# Changing a minibinder against a Peptoniphilus protein kinase

The target was a non-specific serine/threonine protein kinase from Peptoniphilus, possibly just one domain of it.

Target sequence: MKVIKLNIPKEPQFFSSVRLLTSGLLMSYQLDFDQIEDVKAAVNEGLNIAMKHDCSLDIDLEYRISEEKVEIEISGFCPNVTDETSEETELAKTIINCLVDESRIEEDKLQLIINLV

Starting binder sequence: SRRRRRERRRREVLLELAALYLERQEILERNPNGNDPAARRQLGDIEARIARLEEEYERLEREQ

Modelled complex:
């Protein structure tokens, strides 16, 4: 299993760097262009949700890559605040679920799972 | 059946919204001052399409 970690400030100017890293990491696996674009879109939605939280100044991303799957964790969420946000956040969660094989939000992080097999 | 068509359309709307949200963000990142007329036209078209798709999504949710 390979683990790649990234910490960025909560500033929109760094989101393109995250998308570029995501593409670069996934290019060498059994994912086609459309699948990689879907993962990029899901990560981007996760970053946008994290930006609405002001309990931290940065976002941590962790990519865990095995033969069977890619896991992406996005931190920077405030505990209990995600339940207070509106139809907009619920739509974003629903969209993320369409883009990856599994997604879930636990207290302070978003987890994405993409199956490779 | 009508149910299968609605579920398929719901998914299509969500996936198109995802692509449009990403495209909108990329244009905004490339044009932080908002002065490029071509970028403003692209954003206008994208925003109009997003509005229509969000409205359709809400309608599909009310029907189910």

Nothing was measured: all structures and outcomes here are computational predictions.

## Candidate 1: Tyr21→Arg

Once Tyr21→Arg was made, the binder was predicted to grip more tightly than the starting design. On the binder's first helix, tyrosine had rested against target Ile95. Arginine kept that contact and added a salt bridge to target Glu45, probably outweighing losses elsewhere, including binder Glu26's bridge to target Arg19. This became the best design so far.

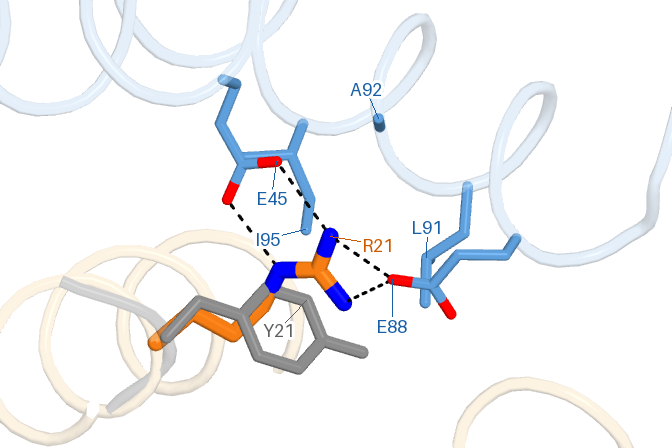
Tyr21→Arg near target Glu45, Glu88 and Ile95, with the old side chain gray, the new one orange and target residues blue. Dashes in these pictures mark polar contacts in a single prediction; some don't hold up in repeat predictions, and the text doesn't count them.

## Candidate 2: Ala38→Val

The Ala38→Val variant was likely to bind about as well as the best design so far. Neither side chain at this second-helix position made lasting contact with the target, and alanine stayed.

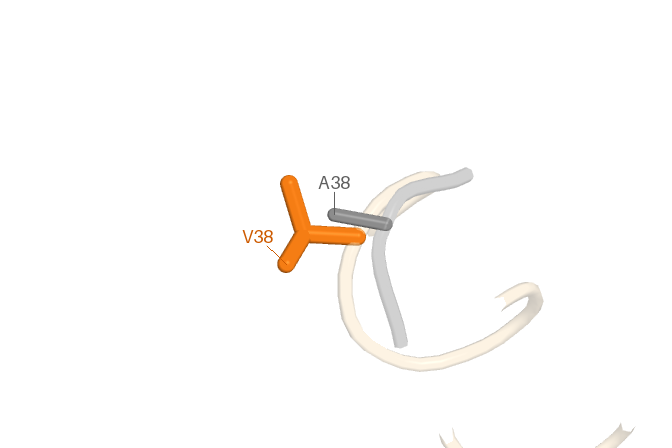
Ala38→Val, with no target residue close enough to draw.

## Candidate 3: Leu15→Thr

In the modelled complex, Leu15→Thr bound about as favorably as the best design so far. The smaller threonine only grazed target Cys98, where leucine had packed, but binder Arg11 regained a hydrogen bond to that cysteine's backbone, perhaps compensating. The change was not adopted here.

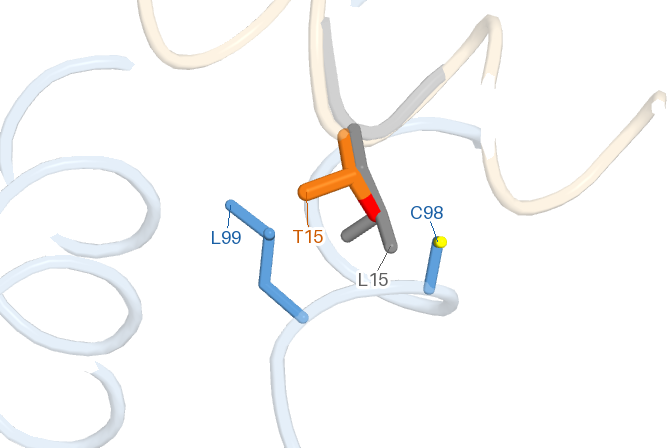
Leu15→Thr beside target Cys98 and Leu99.

## Candidate 4: Glu58→Asp

With Glu58→Asp, the predicted grip stayed about the same. The shorter aspartate drew a second-helix negative charge away from target Glu87, but that repulsion had apparently cost little. Glutamate remained.

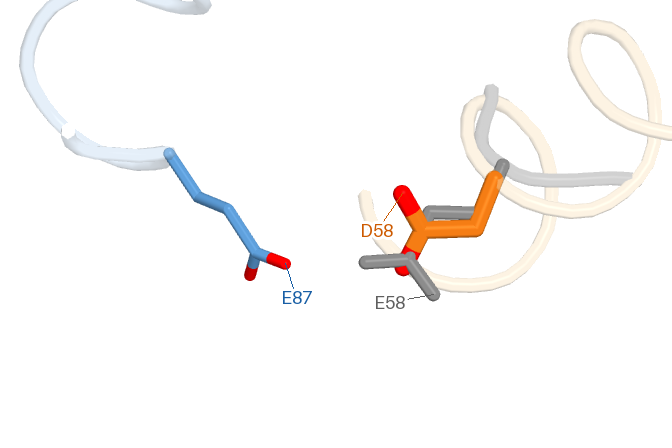
Glu58→Asp near target Glu87.

## Candidate 5: Leu15→Thr + Ala18→Gly + Asn33→Asp + Glu54→Lys

This variant was expected to bind more avidly than the best design so far. On the second helix, Lys54 kept glutamate's contact with target Leu91 and added a salt bridge to target Glu88. Thr15 lay against target Leu99 instead of Cys98, while Gly18 only brushed the leucine that alanine had packed against. Loop position 33 stayed off the interface. Binder Leu17 and Leu22 also gained contacts with target Ile95 and Lys40, respectively.

Reversing a charge beside an acidic patch was a plausible source of the gain, but it was never tested alone. All four changes were carried forward in the new best design so far.

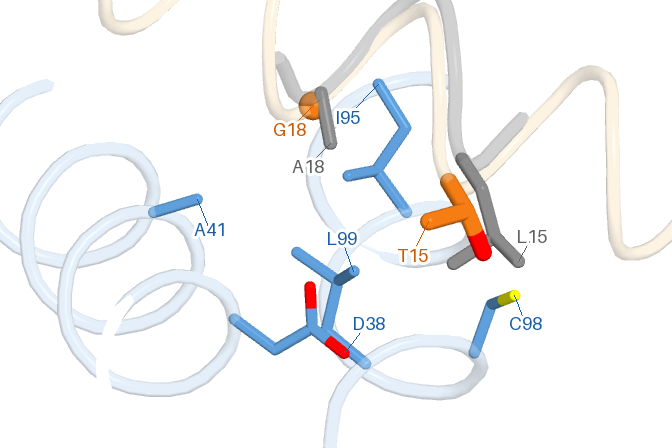
Ala18→Gly and Leu15→Thr near target Ala41, Ile95, Cys98 and Leu99.

## Candidate 6: Leu17→Met

In the model, Leu17→Met bound about as favorably as the best design so far. The longer methionine reached target Leu91 as well as Ile95, but binder Lys54 lost its bridge to target Glu88. The effects may have cancelled, and leucine was kept.

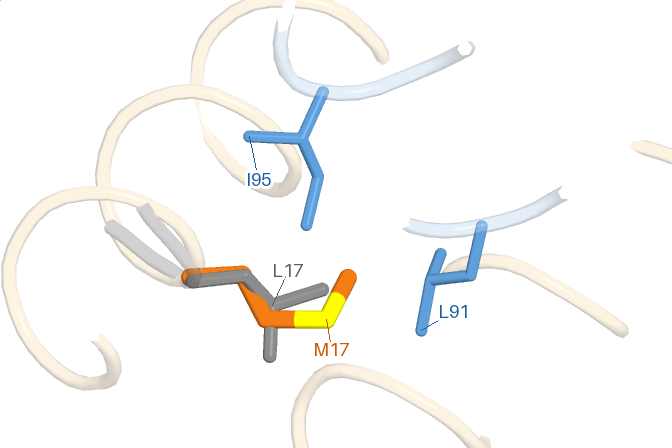
Leu17→Met beside target Leu91 and Ile95.

## Candidate 7: Leu14→Glu + Gln25→Glu + Lys54→Arg + Tyr57→Asn

After these changes, the binder was predicted to grip far more loosely than the best design so far. It could not be placed reliably, so its contacts were unknown. Previously, Leu14 had packed against target Thr94 and Cys98, Tyr57 against Leu91 and Thr94, and Gln25 had skimmed Asn44 and Asn48. Arginine preserved the charge at 54. Putting an acid into Leu14's packing site may have been costly, though no change was isolated. The set was discarded.

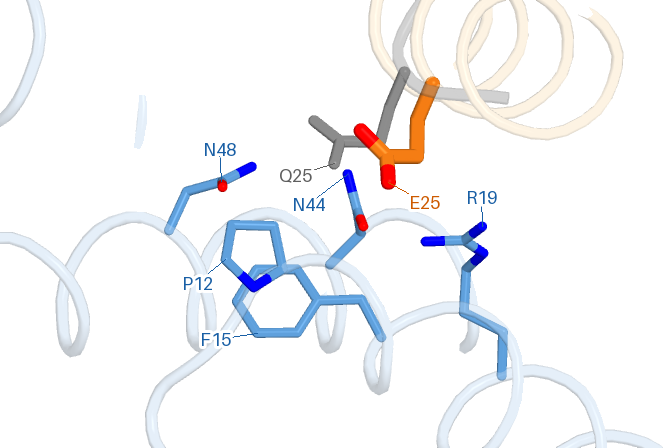
Gln25→Glu, overlaid on the earlier design's pose, near target Phe15, Arg19, Asn44 and Asn48.

## Candidate 8: Arg2→Glu

The Arg2→Glu variant was likely to bind about as well as the best design so far. Neither charge at the start of the first helix engaged the target, and the change was dropped.

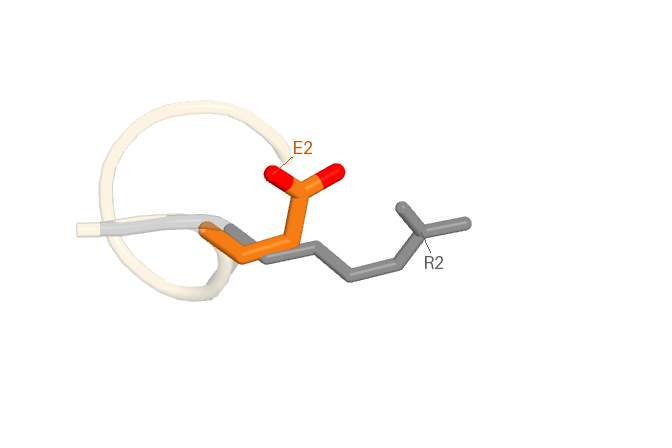
Arg2→Glu, with no target residue within drawing range.

## Candidate 9: Arg11→Ile + Arg21→Gln + Glu26→Asn + Glu29→Gln

In the prediction, this variant bound far less favorably than the best design so far, with no trustworthy placement on the target. Four first-helix charges vanished together. Arg21 had by then been bridging both target Glu45 and Glu88, and Glu29 had paired with target Arg19. Arg11 had leaned on Cys98, while Glu26 made only glancing contacts. Neutral amides cannot form salt bridges, which may explain part of the decline. None of the changes was kept.

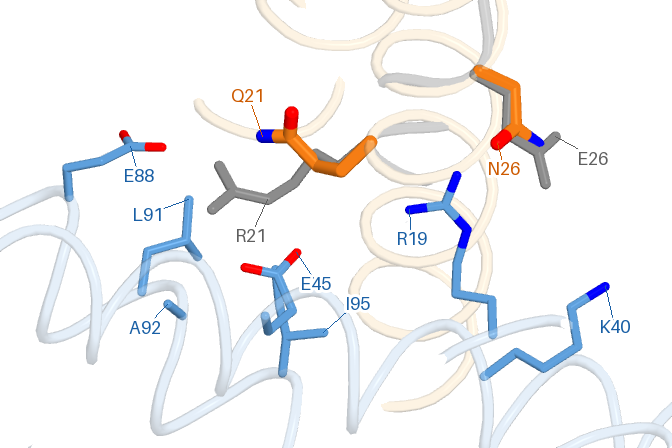
Arg21→Gln and Glu26→Asn, overlaid on the earlier design's pose, near target Arg19, Lys40, Glu45, Glu88 and Ile95.

## Candidate 10: Glu29→Ile

Once Glu29→Ile was made, the computed grip was about as tight as that of the best design so far. Isoleucine traded the bridge to target Arg19 for nonpolar contact with Pro12. Binder Glu26 settled against Arg19, while Leu17, Leu22 and Tyr57 each lost a contact. The bridge thus seemed replaceable, though glutamate stayed.

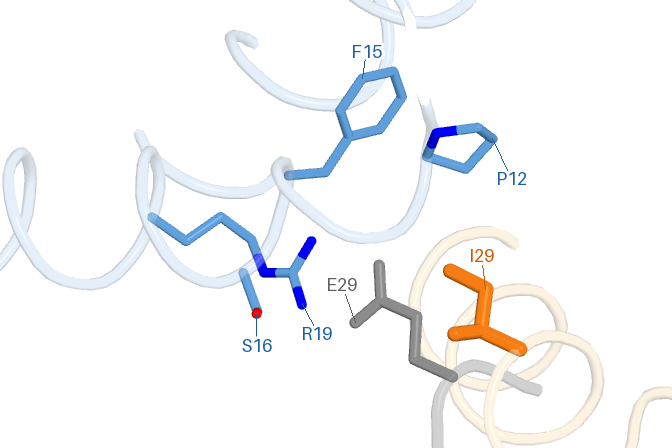
Glu29→Ile near target Pro12, Phe15, Ser16 and Arg19.

## Candidate 11: Thr15→Ile + Gly18→Ser + Leu22→Arg + Glu29→Ser

This variant was expected to bind less avidly than the best design so far. Leu22 had nestled among target Arg19, Lys40, Ala41 and Asn44; arginine kept only Arg19, setting two positive charges together. Ser29 exchanged its position's salt bridge for contact with target Pro12, Ile15 still met Leu99, and Ser18 touched Ile95.

Binder Arg11 gained a bridge to target Asp38, but Leu17 and Arg21 left target Ile95. Repulsion and lost packing at 22 offered a likely, unproven explanation, and the set was dropped.

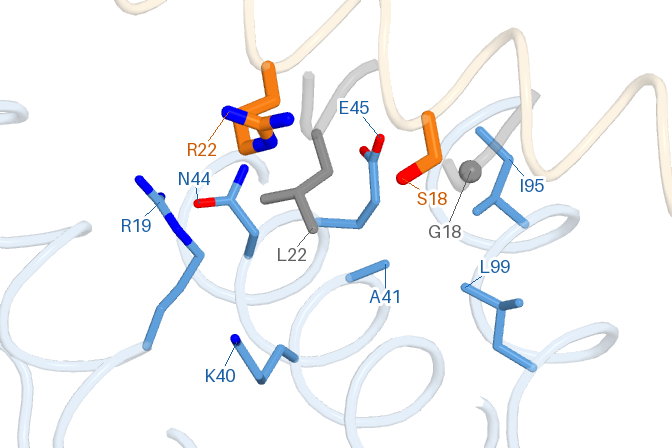
Leu22→Arg and Gly18→Ser near target Arg19, Lys40, Ala41, Asn44 and Ile95.

## Candidate 12: Arg52→Glu

In the modelled complex, Arg52→Glu bound about as favorably as the best design so far. Unlike nearby position 54, this second-helix site had no steady target partner with either charge. Arginine was retained.

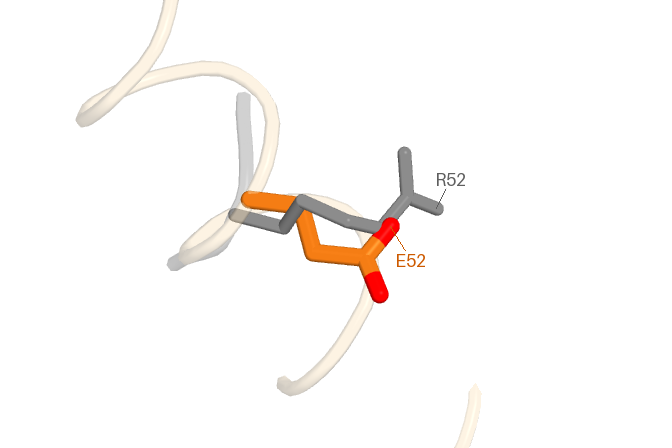
Arg52→Glu, with no target residue near enough to show.

## Candidate 13: Arg2→Glu + Arg4→Glu + Ala38→Val + Asp45→Glu

With these changes, the predicted grip matched that of the best design so far. All four binder positions stayed off the interface, probably explaining why a considerable shift in net charge mattered little. They were not carried forward.

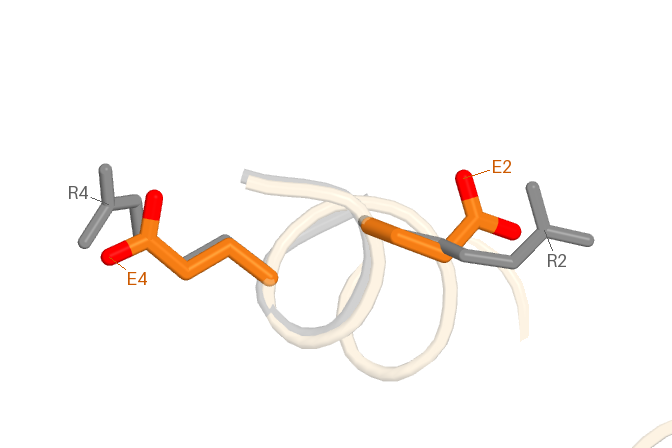
Arg2→Glu and Arg4→Glu, with no target residue close enough to draw.

## Candidate 14: Arg10→Met + Gln25→Asp + Arg30→Ala + Arg62→Ala

This variant was likely to bind about as well as the best design so far. Asp25 hydrogen-bonded to target Asn44 and Asn48, whose amides suit a carboxylate and which glutamine had only skimmed. Against that, Met10 lost arginine's faint touch on target Thr94, and binder Tyr57 left target Leu91. Positions 30 and 62 had no partners before or after. The set was not adopted.

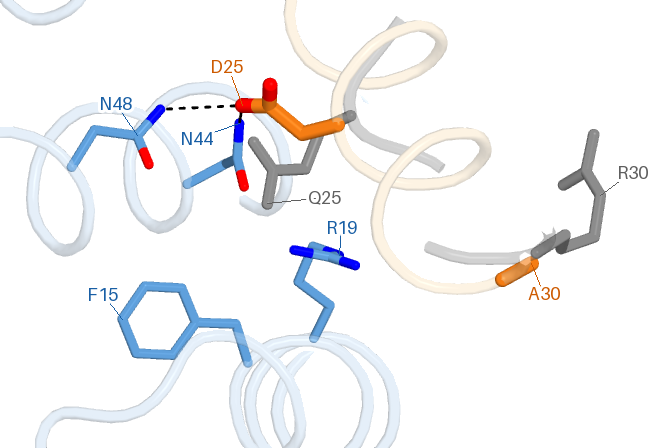
Gln25→Asp and Arg30→Ala, with target Phe15, Arg19, Asn44 and Asn48.

## Candidate 15: Tyr57→Gln

In the model, Tyr57→Gln bound about as favorably as the best design so far. Glutamine only brushed target Leu91 and Thr94, where the ring had packed, suggesting that this packing contributed little. Tyrosine stayed.

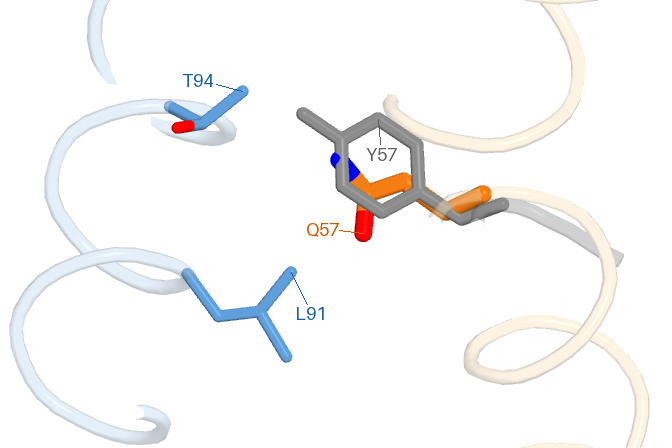
Tyr57→Gln beside target Leu91 and Thr94.

## Candidate 16: Leu17→Glu + Arg21→Ile + Gln25→Leu + Glu29→Pro

Once these changes were made, the predicted grip was far looser than that of the best design so far, and no dependable pose emerged. Glu17 put a charge where leucine had met target Ile95, and Ile21 could not bridge target Glu45 or Glu88. Leu25 removed a polar group near the target's asparagines, while Pro29 gave up the Arg19 bridge and risked distorting the helix. Any of these might have contributed, and all were discarded.

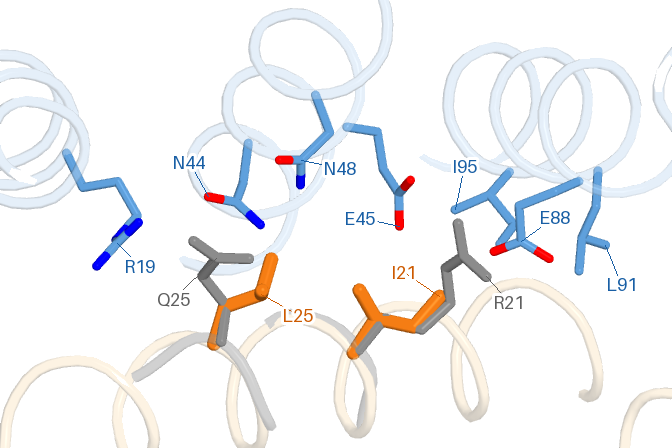
Arg21→Ile and Gln25→Leu, overlaid on the earlier design's pose, near target Asn44, Glu45, Asn48, Glu88 and Ile95.

## The final design

Candidate 5 was the best overall, carrying Leu15→Thr + Ala18→Gly + Tyr21→Arg + Asn33→Asp + Glu54→Lys. It was predicted to bind far better than the starting design, with a confidently modelled interface.

Final binder sequence: SRRRRRERRRREVLTELGALRLERQEILERNPDGNDPAARRQLGDIEARIARLKEEYERLEREQ

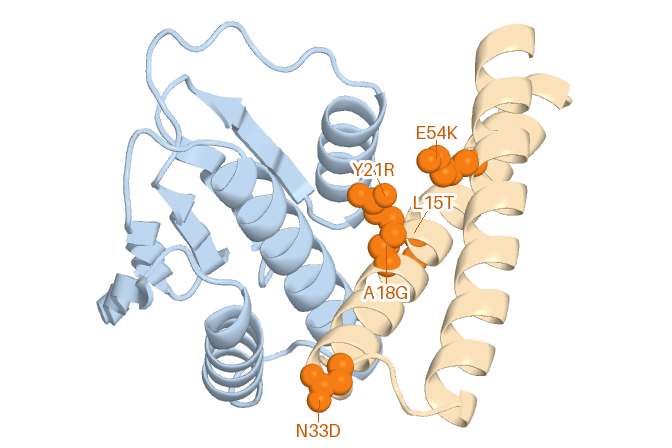
The whole final complex, with the target pale blue, the binder pale orange and side chains that differ from the start as orange spheres.

## What this target wants from a binder

The predictions favored long, positive side chains facing target Glu45 and Glu88, able also to lie against Ile95 or Leu91. Binder Arg21 had the clearest support, while Lys54 helped only as part of a group. They also favored keeping nonpolar side chains at binder positions 14 and 17, against target Thr94, Ile95 and Cys98, and at 22, beside target Ala41. Binder Arg11 and Thr15 completed the contact with target Cys98 and Leu99, with a small residue at 18.

Binder positions 15, 25, 29, 57 and 58 accepted the alternatives noted above in candidates 3, 14, 10, 15 and 4, and changes away from the interface brought no gain by themselves. The predictions argued against acids at 14 or 17, a positive charge at 22 beside target Arg19, removing the charge at 21, and proline at 29, although each warning came from several changes made together.